# A nanobody against a TnsA-domain protein

The target is a TnsA endonuclease N-terminal domain-containing protein from Methylophaga, possibly just one domain of it.

Target sequence: MSEPARSIHKKGRKNVIGSFMSAKMQVLVEWESQIERDFMYYLEFDDDVRGYTSQPIRYRYTREDKYKYHFPDFEIFRYSTPKRKFVEIKPLHVTKKTEFIEKTAAIKAQMHTDGFDYSVVTDSQ

Starting nanobody: QVQLVETGGGLVQAGGSLRLSCAASGNGLRIGVMGWYRQAPGKQRELVAAIDNPRIIQYADSVQGRFTISRDNAKNAVYLQMNSLTPEDTAVYFCNANIRPIGDKRPRDIYWGQGTQVTVSS

Predicted structure:
Amino acid sequence: MSEPARSIHKKGRKNVIGSFMSAKMQVLVEWESQIERDFMYYLEFDDDVRGYTSQPIRYRYTREDKYKYHFPDFEIFRYSTPKRKFVEIKPLHVTKKTEFIEKTAAIKAQMHTDGFDYSVVTDSQ
Amino acid sequence: QVQLVETGGGLVQAGGSLRLSCAASGNGLRIGVMGWYRQAPGKQRELVAAIDNPRIIQYADSVQGRFTISRDNAKNAVYLQMNSLTPEDTAVYFCNANIRPIGDKRPRDIYWGQGTQVTVSS
Repeated sequence: MSEPARSIHKKGRKNVIGSFMSAKMQVLVEWESQIERDFMYYLEFDDDVRGYTSQPIRYRYTREDKYKYHFPDFEIFRYSTPKRKFVEIKPLHVTKKTEFIEKTAAIKAQMHTDGFDYSVVTDSQ
Repeated sequence: QVQLVETGGGLVQAGGSLRLSCAASGNGLRIGVMGWYRQAPGKQRELVAAIDNPRIIQYADSVQGRFTISRDNAKNAVYLQMNSLTPEDTAVYFCNANIRPIGDKRPRDIYWGQGTQVTVSS
């Protein structure tokens, strides 16, 4: 009920399901889409990335005077900045939709208040 | 109910030291990132230090070399040893942690303590 993203990743989609051993995290990491896999490889080989965690938290934020919950795809620890950074991965076309833009702004506002950094990474980059 | 309880704040002379402690109350917890944040009046809350298993440790540039974060997993506790304090370190310090019950399949929630005041006088 409060874990909708997991069931989506477990559906028999055409996306490849696989794993690799992360040297940075010293654990086996699993991925359920090519976008997720490619981003994990980027994190693994980016010298500025000290470490990362997939599906790190359920994050509460306020929108229209109500509490909402968001599930960032990753938390990233970088050498170049002490801020904790959370990342959402979305296809570029989704990032253009009004609802997504407004949701993202609300999440960023709460993250800013808490001293966190939040960004969206697209598949066109 | 899970609560984070900070102790160790107070008033100290410049150049002095304080040790902050924070423990999560409750049994059967899976705790990820733990950390310390601070907020001075009129300023943004900022990371001071964070620690995660397996041994990711991060410090704000302004405290590097003066502050040390450590963690006791058996006590679900995180500590901040603060040395060579200056008046610019004056702030409310907040403990934070990513926590879920053991056996829960959901991602962790972020918990914050109520904060403890650290005041450094010249």

The site spans target strands bearing Arg50, Tyr59, Glu75, Phe77 and Arg84, and loops bearing Ile57, Arg58, Pro82 and Phe116. Numbering is sequential along each chain and follows no antibody scheme. Nothing here was measured; every structure and outcome is a prediction. Each mutant is made from, and compared with, the best design so far, called the reference.

## The CDRs across the target's strands and loops

Which is predicted to bind more strongly, Gln58Asn or the starting reference?

The reference. In CDR2, Gln58 rests against target Phe77 and hydrogen-bonds to the backbone of target Arg78 and Thr81. The shorter Asn trades these for a hydrogen bond to target Arg50 and contact with target Pro82, apparently a poor exchange in this setting.

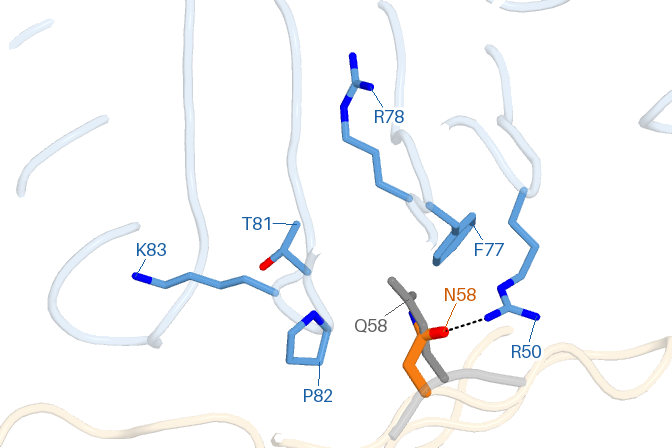
Gln58Asn, with the old side chain gray, the new one orange, and target residues including Arg50, Phe77 and Pro82 blue. Only one of the repeated predictions is pictured each time, with dashes for its possible hydrogen bonds; the description keeps to bonds found in a majority of the models.

Does Ile110Tyr increase predicted binding, decrease it, or leave it unchanged?

It decreases it greatly. Ile110 of CDR3 sits in a hydrophobic patch formed by target Ile57, Tyr59 and Phe116, and the mutant cannot be placed reliably on the target. A bulky ring with a polar tip probably fits that patch badly.

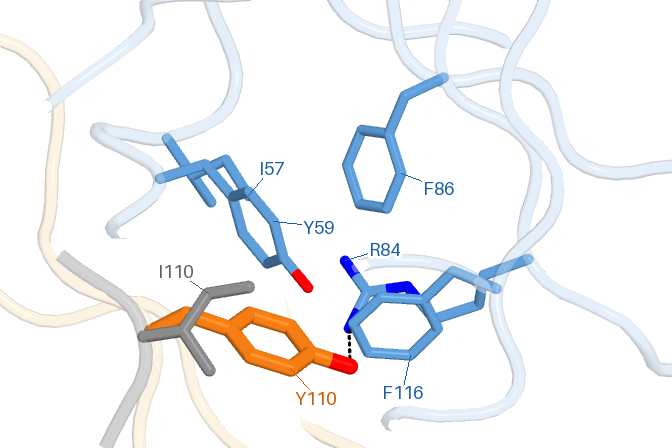
Ile110Tyr beside target Ile57, Tyr59 and Phe116.

Where does Val33Phe belong: stronger binder, weaker binder, or no change?

Weaker binder, as modelled. Either side chain at this CDR1 position touches target Phe77 and Arg84, but in the mutant, binder Ile56 loses target Met25 and binder Gln58 loses target Phe77. The larger ring may be nudging CDR2 away.

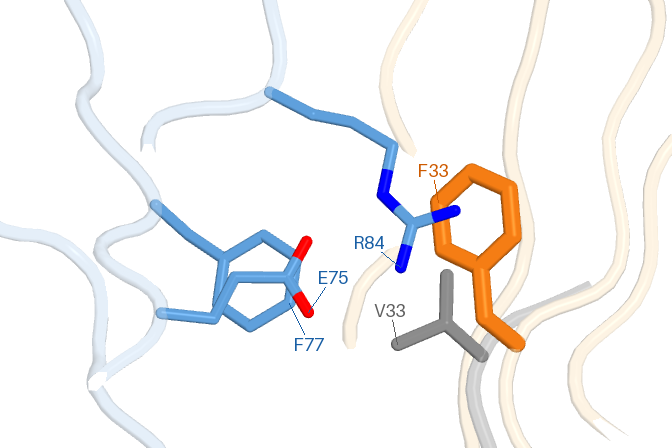
Val33Phe with target Glu75, Phe77 and Arg84.

How does Ile56Asp+Arg108Tyr+Ile110Phe rank against the reference?

The reference is predicted to bind far more strongly. Its Ile56 lies against target Met25, Arg50 and Phe77, its Arg108 pairs backbone to backbone with target Arg58, and its Ile110 occupies the hydrophobic patch. The mutant has no dependable binding arrangement. A charge at a packing position or added bulk in CDR3 could be responsible, but no single mutation can be blamed.

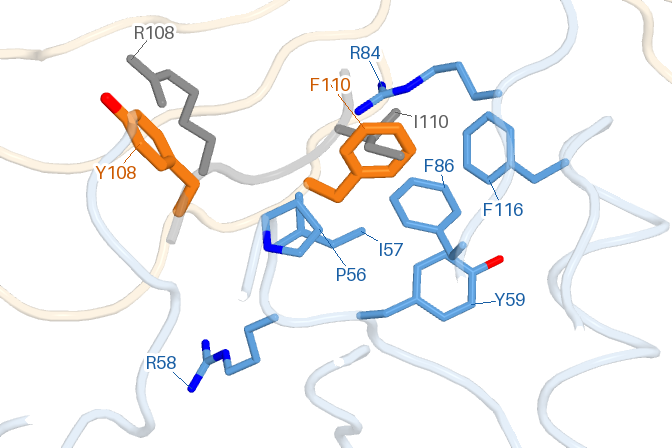
Arg108Tyr and Ile110Phe near target Ile57, Arg58, Tyr59 and Phe116.

## CDR3 opposite target Arg84

Is binding expected to rise, fall or hold steady with Asn96Thr?

It is expected to fall sharply. Binder Asn96 hydrogen-bonds to target Arg84, whereas Thr yields no convincing complex. Its shorter, branched side chain may miss the arginine or disturb the base of CDR3.

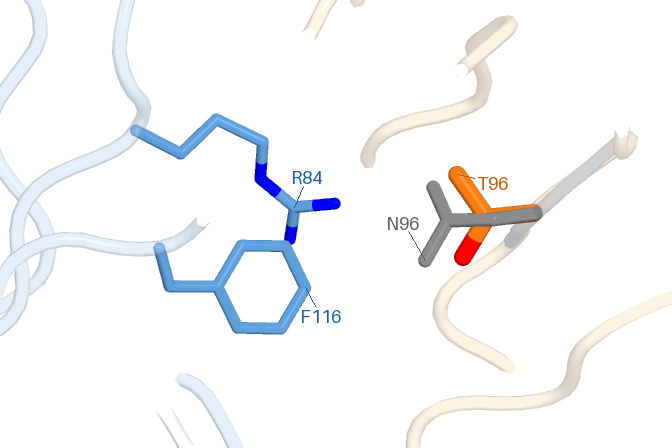
Asn96Thr laid onto the earlier design's pose, with target Arg84 and Phe116.

Would you sort Asn98Asp as stronger, weaker or unchanged?

Stronger, by prediction, and it becomes the reference. Binder Asn98 touches target Ile57 and hydrogen-bonds to target Arg84. Asp, similar in shape but negative, makes a salt bridge with that arginine, which seems to outweigh the nearby like charge of target Glu75. Binder Asn96 loses its own bond to the arginine, so that bond alone may not explain the Asn96Thr result.

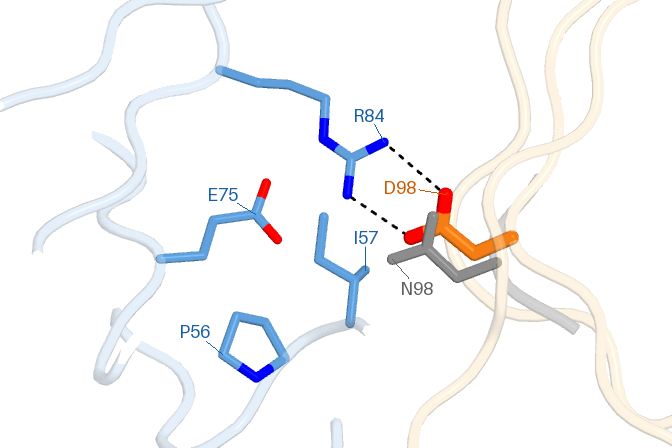
Asn98Asp among target Ile57, Glu75 and Arg84.

## CDR2 and the CDR3 backbone pairing

Which should bind more strongly, the reference or Asp52Leu+Ile56Val+Gln58Asn?

The mutant is predicted to be stronger, and all three CDR2 mutations are carried forward. Binder Asp52 hydrogen-bonds to target Ser2, while Leu52 settles against target Phe77, a natural hydrophobic partner. Binder Val56 keeps the contact that Ile56 has with that ring and adds target Arg50.

In the outgoing reference, Gln58 bonds to the backbone of target Thr81 and touches target Pro82. Asn58 still touches the proline, and bonds to its backbone and to target Arg50. Since Gln58Asn alone scores worse in the starting design, it may depend on its surroundings or simply be carried by the other mutations.

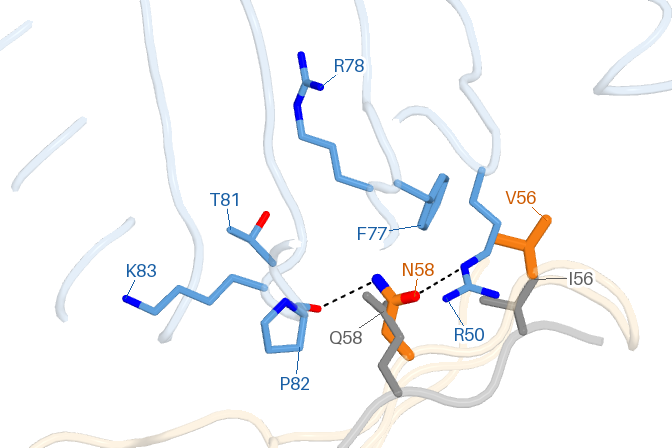
Ile56Val and Gln58Asn with target Arg50, Phe77, Thr81 and Pro82.

Is binding increased, decreased or unchanged by Arg108Glu?

Greatly decreased, in the prediction. Binder Arg108 holds target Arg58 through a backbone hydrogen bond, which Glu could in principle also make, yet the mutant finds no reliable placement. The contacts do not explain this, though reversing the charge may unsettle CDR3.

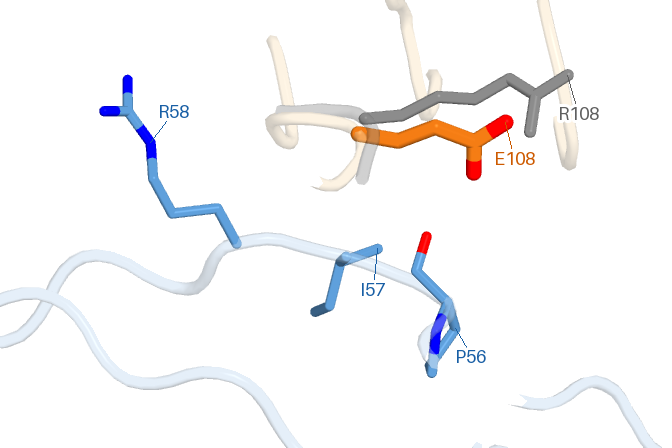
Arg108Glu laid onto the earlier design's pose, beside target Pro56, Ile57 and Arg58.

Does Arg55Leu+Arg108Gln+Ile110Leu make a stronger binder, a weaker one, or no difference?

A much weaker one, as computed. In the reference, Arg55 grazes target Lys24, Gln26 and Arg50, Arg108 makes the backbone pairing, and Ile110 sits in the hydrophobic patch. The mutant shifts on the target, none of its new residues holds a consistent contact, and its framework Trp112 loses target Phe116. Each mutation's share is unclear.

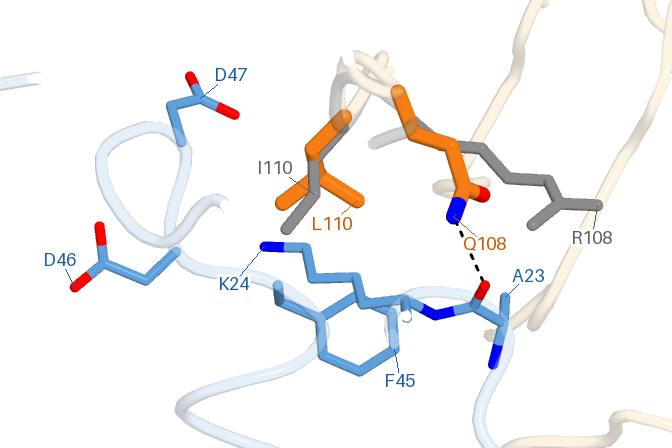
Arg108Gln and Ile110Leu, with the old binder laid onto the new pose near target Lys24, Phe45 and Asp46.

## Around target Phe77 and Arg50

How does Leu52Val rank beside the reference?

The reference is expected to bind more strongly. Both binder side chains touch target Phe77, and the mutant even gains a salt bridge from binder Arg30 to target Glu3. The contacts leave the loss unexplained, but the longer Leu may cover the ring better.

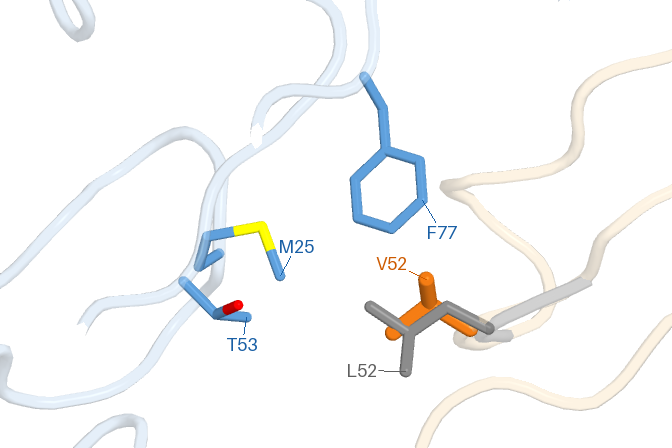
Leu52Val with target Met25, Thr53 and Phe77.

Does Arg55Gln raise predicted binding, lower it, or leave it alone?

It leaves it about the same, so Arg stays. Binder Arg55 only brushes target Lys24, Gln26 and Arg50, and Gln brushes just the last of these. Such a peripheral side chain probably contributes little.

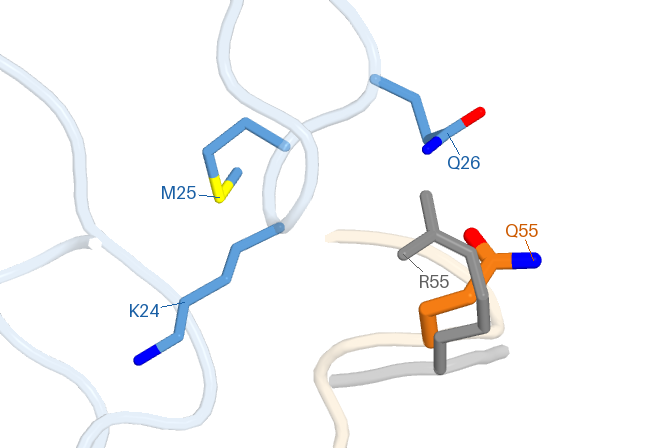
Arg55Gln near target Lys24, Met25 and Gln26.

Which bin takes Val33Thr: stronger, weaker or no change?

Stronger, as modelled, making it the new reference. Thr has nearly the shape of Val and stays against target Phe77 and Arg84, while its hydroxyl adds a hydrogen bond to target Glu75. Elsewhere, binder Ala50 now meets target Arg84, binder Val56 meets target Gly51, and binder Asn58 bonds to the backbone of target Arg78. Taken with Val33Phe, this suggests a compact space that rewards a polar group over extra bulk.

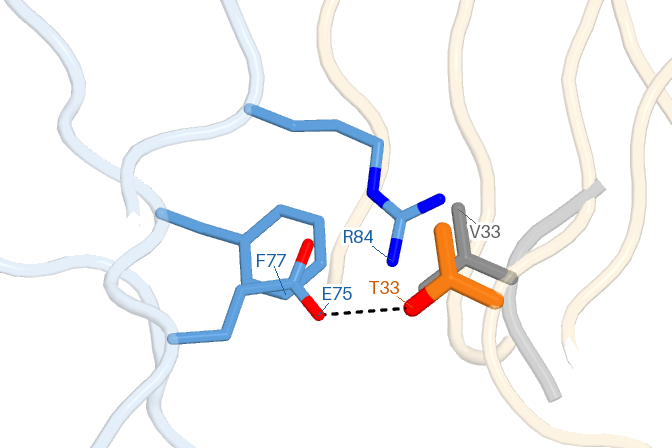
Val33Thr beside target Glu75, Phe77 and Arg84.

Which binds more strongly in the prediction, Ile57Leu on the binder or the reference?

Neither; they look equivalent, and Ile is kept. This CDR2 residue hydrogen-bonds to target Arg50 through its backbone in both designs, which probably makes the side chain secondary.

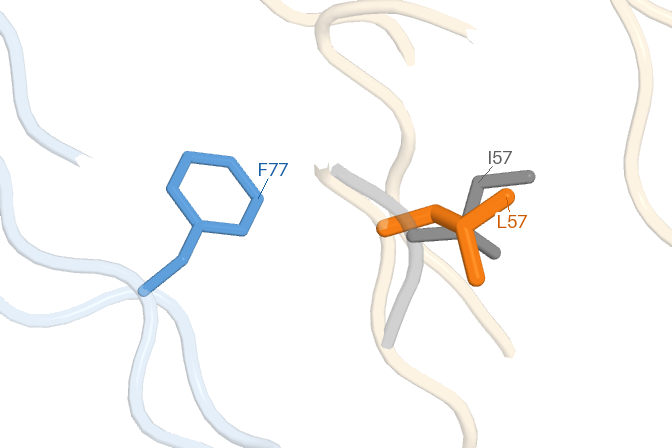
Binder Ile57Leu with target Phe77.

Is binding increased, decreased or unchanged by Ile57Trp at the same position?

Essentially unchanged, as computed, and the reference stands. Trp keeps the backbone bond and also leans on target Arg50, while binder Leu47 gains target Lys83 and binder Val56 gains target Met25. However, Val56 loses target Arg50, and binder Asn58 loses its hydrogen bonds to target Arg50 and Pro82. Gains and losses plausibly cancel.

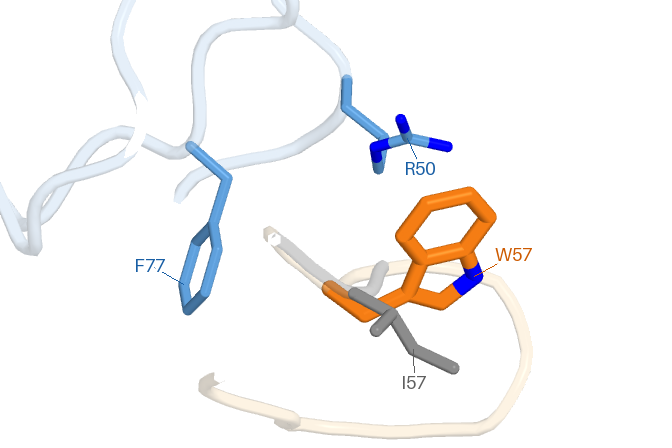
Binder Ile57Trp with target Arg50 and Phe77.

## CDR3 beside target Arg58

Does Arg108Gln count as a stronger binder, a weaker binder, or no change?

A weaker binder, by prediction. Its backbone bond to target Arg58 survives, but binder Val56 loses target Gly51 and binder Asp98 loses target Ile57. Binder Arg100 also no longer sits near the like charge of target Arg58. With neutral Gln costing less than negative Glu, a positive charge here may help position CDR3 indirectly.

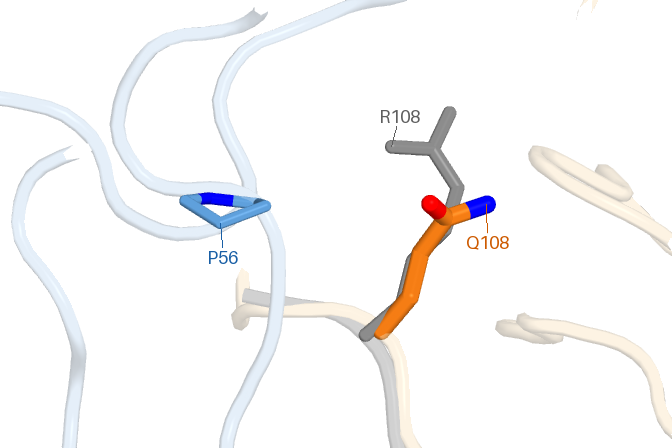
Arg108Gln next to target Pro56.

## The whole interface

The best design carries Val33Thr+Asp52Leu+Ile56Val+Gln58Asn+Asn98Asp. It is predicted to bind far more strongly than the start, with a confidently modelled interface.

Final nanobody: QVQLVETGGGLVQAGGSLRLSCAASGNGLRIGTMGWYRQAPGKQRELVAAILNPRVINYADSVQGRFTISRDNAKNAVYLQMNSLTPEDTAVYFCNADIRPIGDKRPRDIYWGQGTQVTVSS

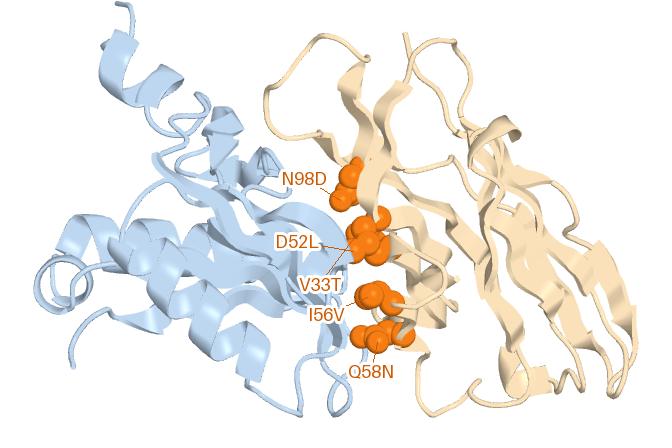
The final complex, with the target pale blue, the binder pale orange, and side chains that differ from the start as orange spheres.

At target Arg84 and Glu75, the predictions favor compact polar partners: binder Asp98 for the salt bridge and Thr33 for the hydrogen bond, with Asn96 retained. Around target Phe77, they favor aliphatic packing from binder Leu52 and Val56, with Asn58 making hydrogen bonds alongside, although the last two are supported only as part of a combination.

Along target Ile57, Arg58, Tyr59 and Phe116, they favor keeping binder Ile110 in the hydrophobic patch and Arg108 at the backbone pairing. Binder Pro107 and Trp112 add packing and Asp109 a salt bridge, though none of these is tested by mutation.

Binder positions 55 and 57 tolerate the single changes tried, without gain. The predictions argue against Phe at 33, Tyr at 110, Thr at 96, shortening Leu52 to Val, and neutralizing or reversing the charge of Arg108.